# Fitting a nanobody to a DSBA-like thioredoxin domain

The target, a DSBA-like thioredoxin domain-containing protein from Actinomycetes, presents a surface of helices bordered by loops. The nanobody covers aromatic and aliphatic side chains here, along with charged groups and exposed backbone. All structures and outcomes come from computational prediction, and real binding may differ.

Target sequence: MPAPGPRTAADIMRVEFVFDFPCVWSYFTFHRLQHSLARYRAAGGTAELIFRPFQLAPEASGTGEPKRDVLRRSFGDDTDDAIAGIESLAEADGLQFRHTNAVWSNTFDAHRLTHLAQAQGHGERIVERLFRAHHTDELNIADPAVLRRLAEATGVRWQIVRDATVRAELRSVQREGLRSIPALRFDGGEWVIGAQSEMALHAALTGITGSAA

Starting nanobody: QVQLVESGGGLVQAGGSLTLSCVASGRTESTAVIGWFRQAPGKEREFVAAIFLELGITNYADSVKGRFTISRDDAKNTVYLQMNSLKPEETAVYYCAALFDDYPVNYPERYDYWGQGTQVTVSS

The two are predicted to dock like this:
């Protein structure tokens, strides 16, 4: 089955990705999407990944709290088993999670940095680093010093992005009616909700939407 | 995206047992959690139990630990709630619900899809 031909500059596949940084399923989907995009681009495809913000916990503090304490609200006495299970799922995907000491904090400013970075062509890089900062590096991604260091490490020039800009992006996502993440939309099609396999993501990029396989 | 249908409710004497079923259909492959909730007349929906489908890990409200068991049959896309040693105060409409992300499972407002509910009545 031949791969689709390369897209021209006017024929760019646009992929909207609605996500939040503490969400495991967002990170699994992003990681798999990066692999699918690499294959697609190597075959001559052109795609733009557009990051749109969602906040699982808009009331979370900037100083944060241990992720373990937040997970205990869901898993109770099974929290350590749940952490181990989630870390095992990540390992199967080629990711190393360290959730015991991870920091659960407000993600508004991480989404602000993502907005800034994607305006400079660094969206995919900054999002990967922010996911890793939270899930692996035990860093507080609400901490301005952390965000500044990640911007510098990825070549993002630090500039002011107004609160209103980020809030408008958040409201825009809310108007779509989405309650869960991750959510993906390919070239303005239907929203696909929840974590997706690498095979499903590649099919969506190539325009083979499952009916022809 | 997902449809959920509960069944198995009915009238049971205190101390008795019931098994509820939640059959899922539609785009079920992305569902992360199936939760059970209950609502007695005039009360808020109350968390009962949840199962994390990929992990197989279960979570129970303190009031039902040791008496209720959540399990699943993937071939039938069905999640079960076995309820033993039922008490009259557990009379309620029982709902199953689907959640697509990993934040706290005991908040009903975060669940995307809900069944229509099944009545459980526990007589004295």

Numbering is sequential along each chain, with no antibody scheme applied. Every substitution is in the nanobody, and each trial modifies the running best, initially the starting design.

## Trial 1: Ser30→Tyr/Asp101→Phe

Ser30 in CDR1 lies against target Gly194 and hydrogen-bonds to Gln196 and the Ala195 backbone. Asp101 in CDR3 grazes target Cys23, Trp25, Leu56, Ser180 and Ile181. The pair is predicted to weaken binding greatly. No reliable complex emerges, and either aromatic ring could be responsible.

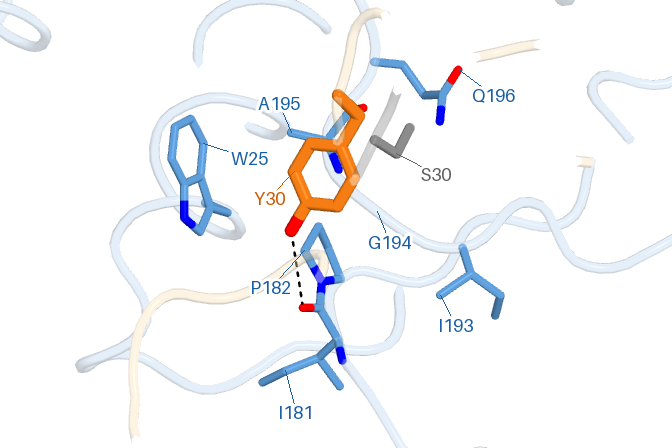
Ser30→Tyr near target Gly194, Ala195 and Gln196, with the old side chain gray, the new one orange and target residues blue. Here and below, any dashes link polar atoms that lie close in one sampled model; only those that persist from model to model count as bonds in the text.

## Trial 2: Tyr103→Ser/Val105→Thr

In CDR3, Tyr103 brushes target Leu56 and Ser74, while Val105 rests against Ser74. Computed binding goes down sharply. The binding position becomes uncertain, perhaps because both substitutions remove nonpolar surface.

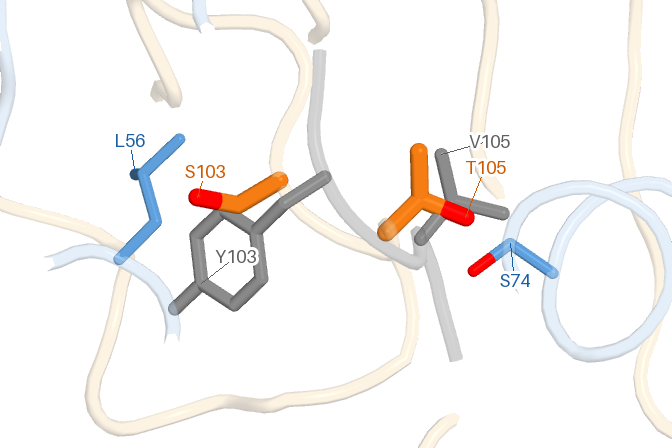
Tyr103→Ser/Val105→Thr beside target Leu56 and Ser74.

## Trial 3: Ser30→Leu

This substitution removes the hydroxyl from a residue that hydrogen-bonds to target Ala195 and Gln196. It is predicted to diminish binding severely. With no dependable structure, crowding against the target loop is a plausible but unconfirmed cause.

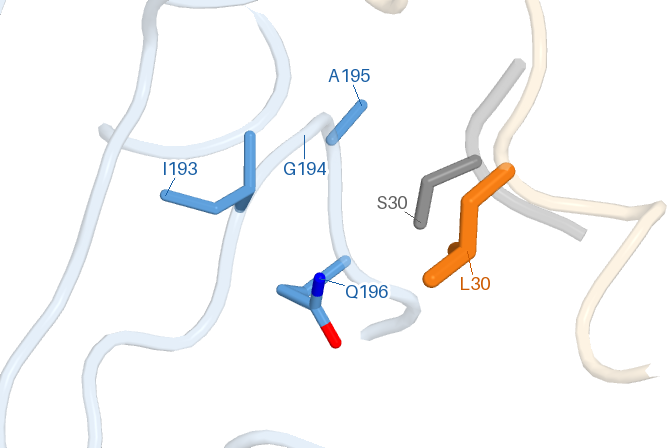
Ser30→Leu beside target Ile193 through Gln196.

## Trial 4: Asp101→Phe/Arg110→Asp

Asp101 sits lightly against the target, and Arg110, also in CDR3, hydrogen-bonds to the backbone of target Arg179. Computed binding goes down steeply. The complex is unresolved, and the added bulk cannot be separated from the charge reversal.

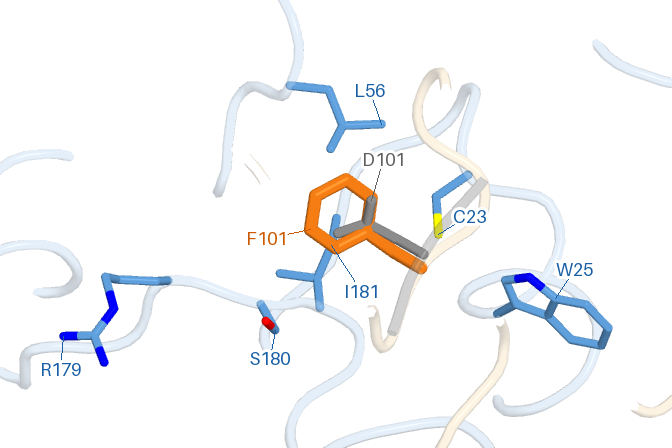
Asp101→Phe near target Trp25, Leu56, Ser180 and Ile181.

## Trial 5: Asp101→Tyr

The aspartate near target Trp25 and Ile181 becomes a polar aromatic residue. This alone is predicted to weaken binding substantially. No trustworthy arrangement results, suggesting that the site lacks room for a ring or needs the carboxylate.

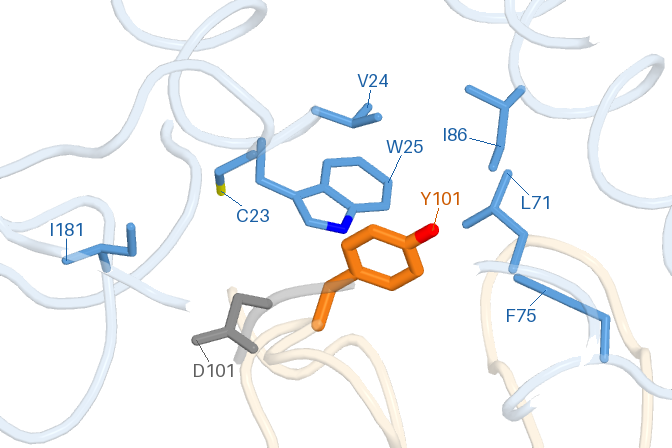
Asp101→Tyr among target Cys23, Trp25, Phe75 and Ile181.

## Trial 6: Asp101→Ile

Isoleucine offers the same target neighbors a smaller, nonaromatic side chain. Again, computed binding goes down by a wide margin. The complex remains uncertain. Ring size alone cannot explain this, so aspartate's polarity or compact shape probably matters.

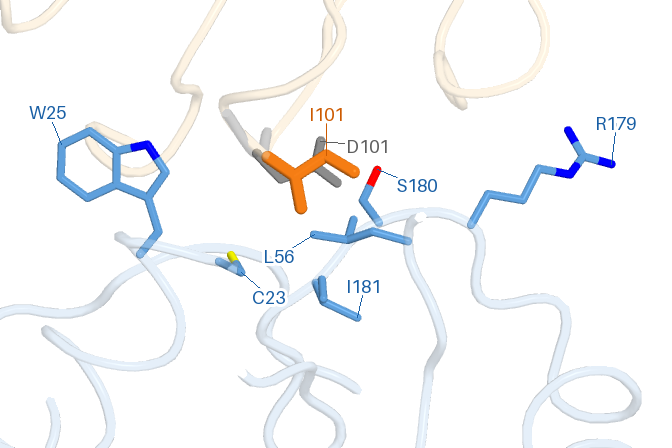
Asp101→Ile near target Trp25, Ser180 and Ile181.

## Trial 7: Arg110→Tyr

Tyrosine replaces the arginine that bonds to the backbone of target Arg179. The change is predicted to diminish binding greatly. The nanobody finds no clear position, possibly because a rigid ring cannot reproduce arginine's flexible reach.

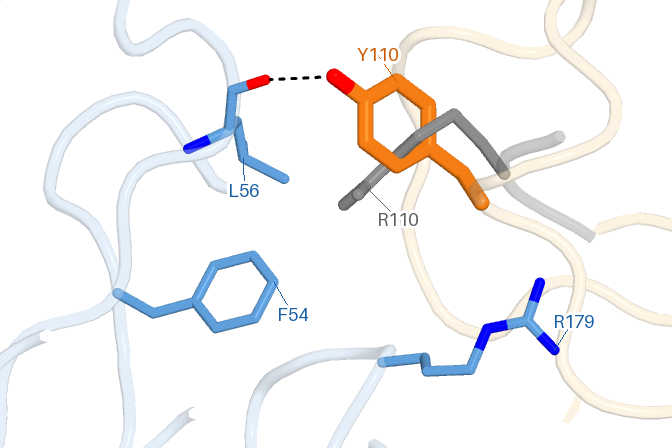
Arg110→Tyr near target Phe54, Leu56 and Arg179.

## Trial 8: Val105→His

Val105, which leans on target Ser74, becomes larger and more polar. Histidine is predicted to weaken binding. Its contacts cannot be assigned reliably, but a compact nonpolar group may fit this helix better.

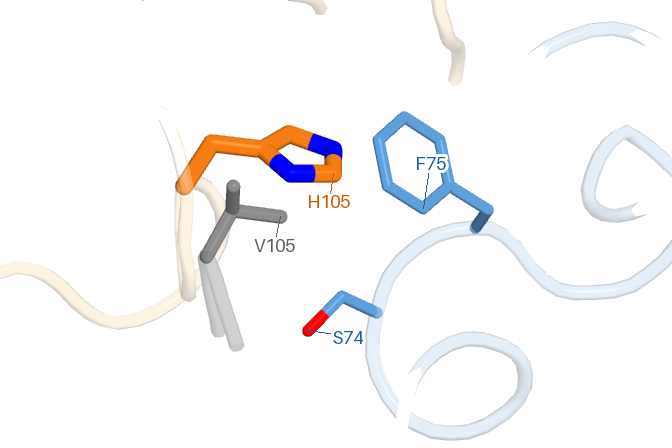
Val105→His beside target Ser74 and Phe75.

## Trial 9: Leu55→Phe

Leu55 in CDR2 nestles against Gly85 and Leu89 on a target helix. With phenylalanine, computed binding goes down drastically. No convincing complex forms. Both residues are hydrophobic, so shape is the likelier problem, and the starting design remains the running best.

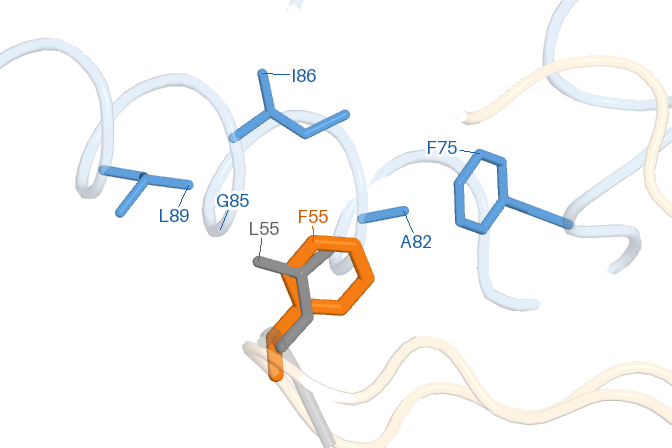
Leu55→Phe near target Phe75, Gly85, Ile86 and Leu89.

## Trial 10: Ser30→Gly/Thr58→Ser

Ser30 bonds to target Ala195 and Gln196, while Thr58 in CDR2 only grazes target Asp78. Together, the substitutions are predicted to boost binding, and both carry forward.

Gly30 merely brushes target Gly194 and Ala195, and Ser58 stays near Asp78. Nanobody Gln1 loses its bond to target Ile193, but nanobody Glu29 gains hydrogen bonds to target Ser197, and nanobody Asp101 settles against target Ser180. Smaller residues may let the loops reseat, though this trial cannot divide the credit.

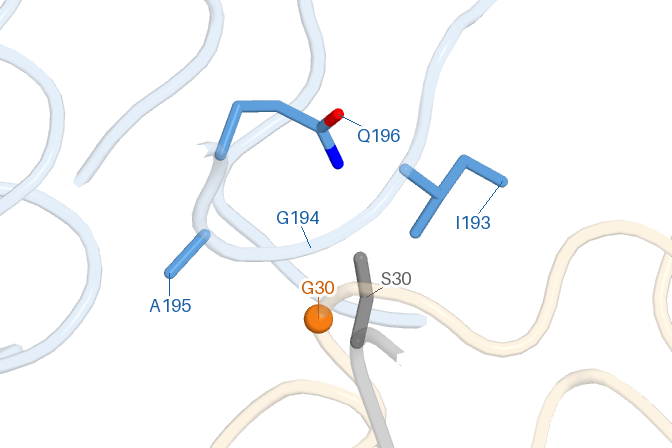
Ser30→Gly beside target Ile193 through Gln196.

## Trial 11: Arg110→Pro

Arg110 still bonds to the backbone of target Arg179. Proline is predicted to weaken binding severely. It only skims target Ser180. Nanobody Asp112 gains a salt bridge to target Arg179, but nanobody Asp101 and Asp102 lose hydrogen bonds to target Ile181 and Trp25, respectively. Arginine's bond may help hold CDR3 in place.

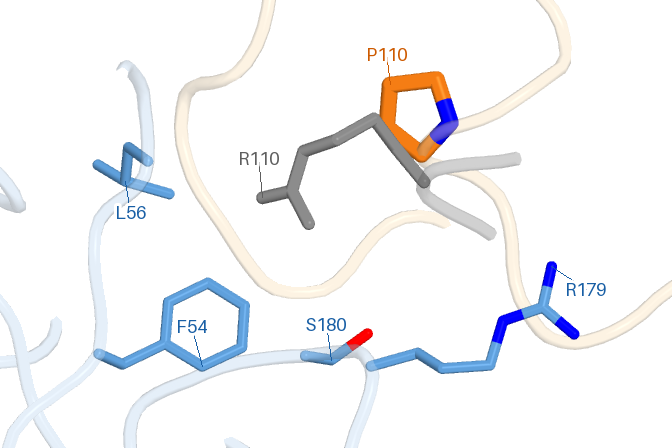
Arg110→Pro near target Arg179 and Ser180.

## Trial 12: Ile57→Val

Ile57 in CDR2 lies across target Asp78, Asp81 and Ala82. When it is shortened, computed binding goes up, and valine joins the running best. Val57 keeps contact with both aspartates, while nanobody Asn59 gains contact with target Phe75. The smaller side chain may let CDR2 sit closer.

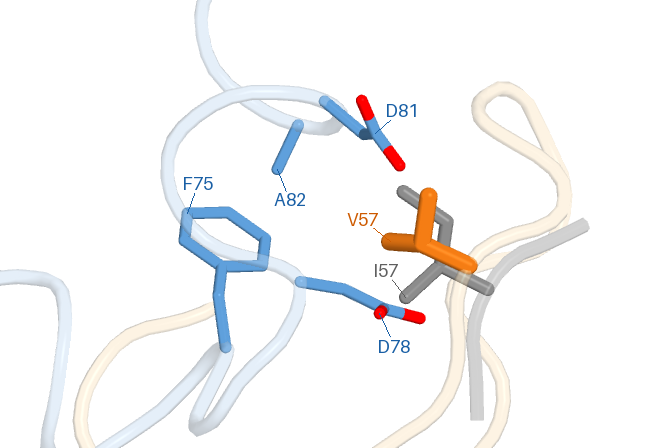
Ile57→Val near target Phe75, Asp78, Asp81 and Ala82.

## Trial 13: Ser58→Thr

This reversion restores a methyl group where Ser58 lightly touches target Phe75 and Asp78. It is predicted to diminish binding, so serine stays. Threonine makes the same faint contacts, leaving the difference unexplained, but the comparison shows that Ser58 contributes in this background.

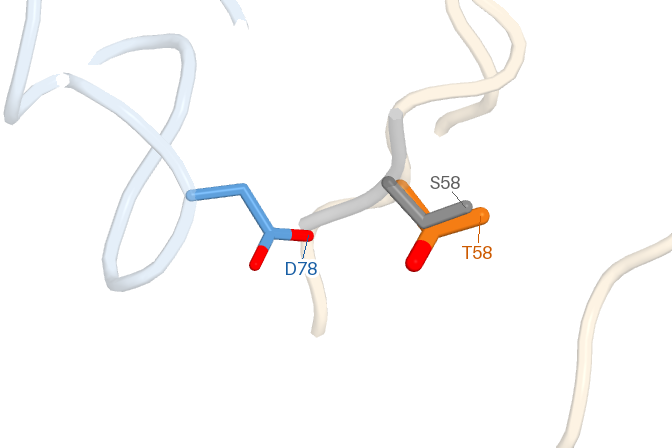
Ser58→Thr beside target Asp78.

## Trial 14: Asp102→Leu

Asp102 in CDR3 touches target Trp25 and Phe75, hydrogen-bonds to Trp25, and bonds through its backbone to Ser74. Leucine is predicted to weaken binding greatly. It additionally reaches target Val24 and Ile86, yet the Trp25 hydrogen bond disappears, as does the bond from nanobody Asp101 to target Ile181. Extra hydrophobic contact apparently cannot replace these polar anchors.

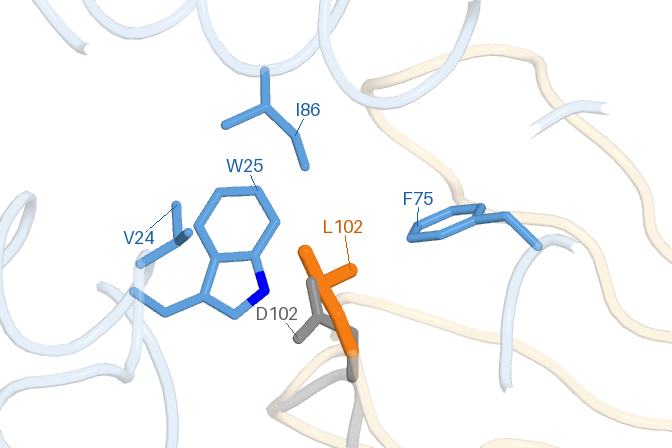
Asp102→Leu among target Val24, Trp25, Phe75 and Ile86.

## Trial 15: Asn106→Asp

Asn106 in CDR3 has no persistent contact with the target. Aspartate is predicted to strengthen binding and enters the running best. It forms a salt bridge with target Arg73. Nanobody Pro104 now touches that arginine, and Tyr107 takes over from Tyr103 in hydrogen-bonding to it. Nanobody Phe100 also gains a backbone bond to target Ser180. Complementary charge, added with little change in size, probably explains the gain.

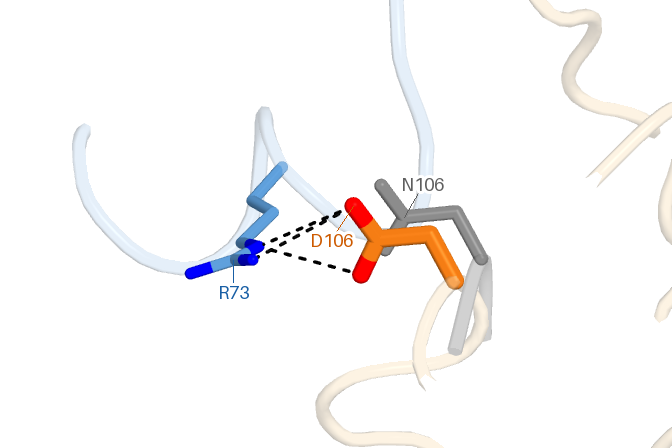
Asn106→Asp beside target Arg73.

## Trial 16: Tyr103→Ser/Tyr111→Lys

Tyr103 now rests against target Val70, Arg73 and Trp104, while Tyr111 in CDR3 grazes target Arg179. Computed binding goes down sharply. The complex cannot be placed reliably. Losing the Tyr103 ring and putting positive charge near target Arg179 are both possible causes.

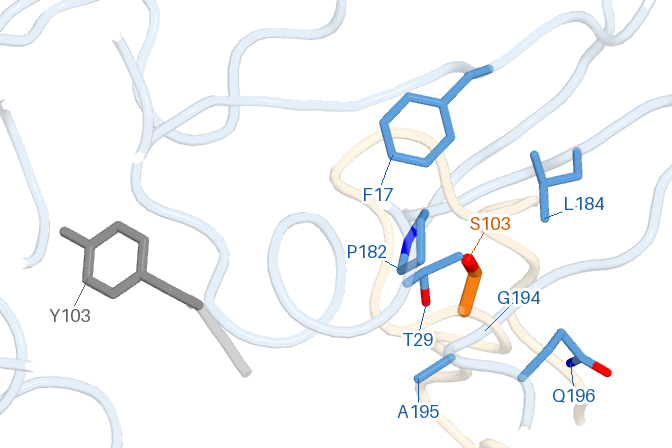
Tyr103→Ser, with the variant overlaid on the earlier design's pose and target Pro182, Gly194, Ala195 and Gln196 drawn.

## Trial 17: Phe52→Tyr

Phe52 in CDR2 presses against target Ser74 and Phe75. Adding a hydroxyl is predicted to diminish binding substantially. Tyr52 hydrogen-bonds to Ser74 and still touches Phe75, but nanobody Asn59 and Asp102 lose contact with Phe75, and Phe100 loses its bond to target Ser180. Accommodating the hydroxyl probably displaces neighboring interactions.

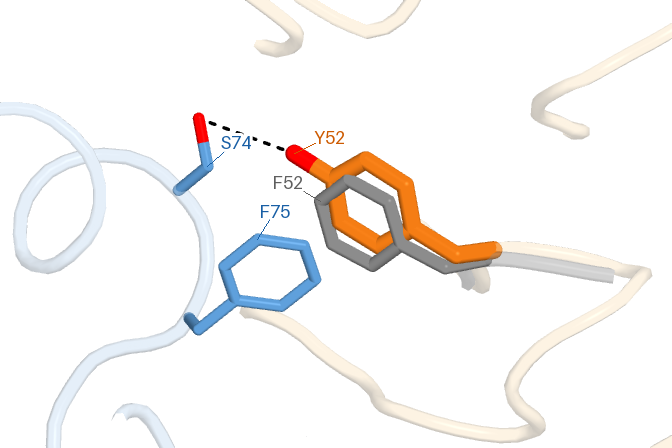
Phe52→Tyr beside target Ser74 and Phe75.

## Trial 18: Pro104→Gln/Arg110→Tyr

Pro104 lies against target Arg73, and Arg110 bonds to the backbone of target Arg179. The combination is predicted to weaken binding. Gln104 retains Arg73 and adds a backbone bond to target Ser74, but Tyr110 makes no lasting contact, and nanobody Asp101 no longer nestles against target Ser180 and Ile181. Losing arginine is a likely cause, given trial 7, although glutamine's own effect is unknown.

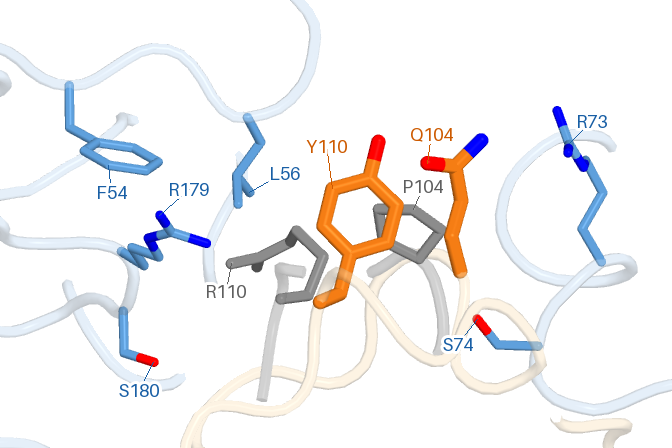
Pro104→Gln/Arg110→Tyr near target Arg73, Ser74, Arg179 and Ser180.

## The resulting design

The overall best, from trial 15, carries Ser30→Gly/Ile57→Val/Thr58→Ser/Asn106→Asp. This set is predicted to strengthen binding greatly over the start, with a confidently modelled interface.

Final nanobody: QVQLVESGGGLVQAGGSLTLSCVASGRTEGTAVIGWFRQAPGKEREFVAAIFLELGVSNYADSVKGRFTISRDDAKNTVYLQMNSLKPEETAVYYCAALFDDYPVDYPERYDYWGQGTQVTVSS

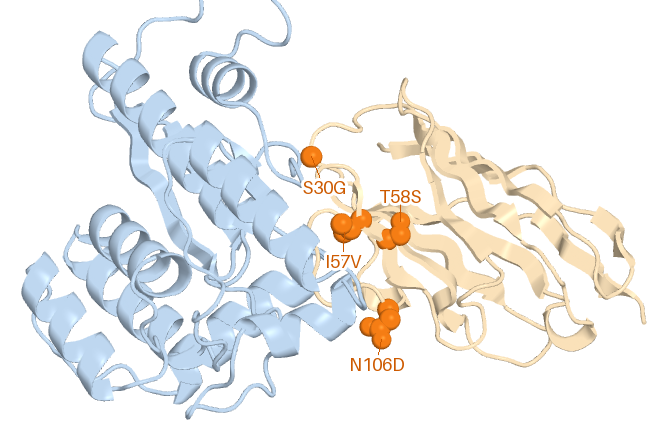
The whole final complex, with the target pale blue, the nanobody pale orange and side chains that differ from the start as orange spheres.

## What this target wants from a binder

The predictions favor a polar network in CDR3. Nanobody Asp101 bonds to the backbone of target Ile181, Asp102 to target Trp25, and Arg110 to the backbone of target Arg179, with Asp112 also gripping that loop. Target Arg73 favors an acidic partner at nanobody position 106, flanked by Tyr103, Pro104 and Tyr107.

Along the target helices, the predictions favor closely sized nonpolar residues: nanobody Phe52 against target Phe75, Leu55 against Gly85 and Ile86, Val57 against Asp78 and Asp81, and Val105 against Ser74. Serine is preferred to threonine at nanobody position 58. A small residue at 30 suits the neighboring target loop, where nanobody Glu29 bonds to Ser197, though glycine's separate benefit is untested.

The predictions argue against bulk at nanobody positions 30, 55 and 105, a hydroxyl on Phe52, hydrophobic replacements for Asp101 or Asp102, and removal of Arg110. On this surface, a new contact appears useful only when the existing polar anchors largely survive.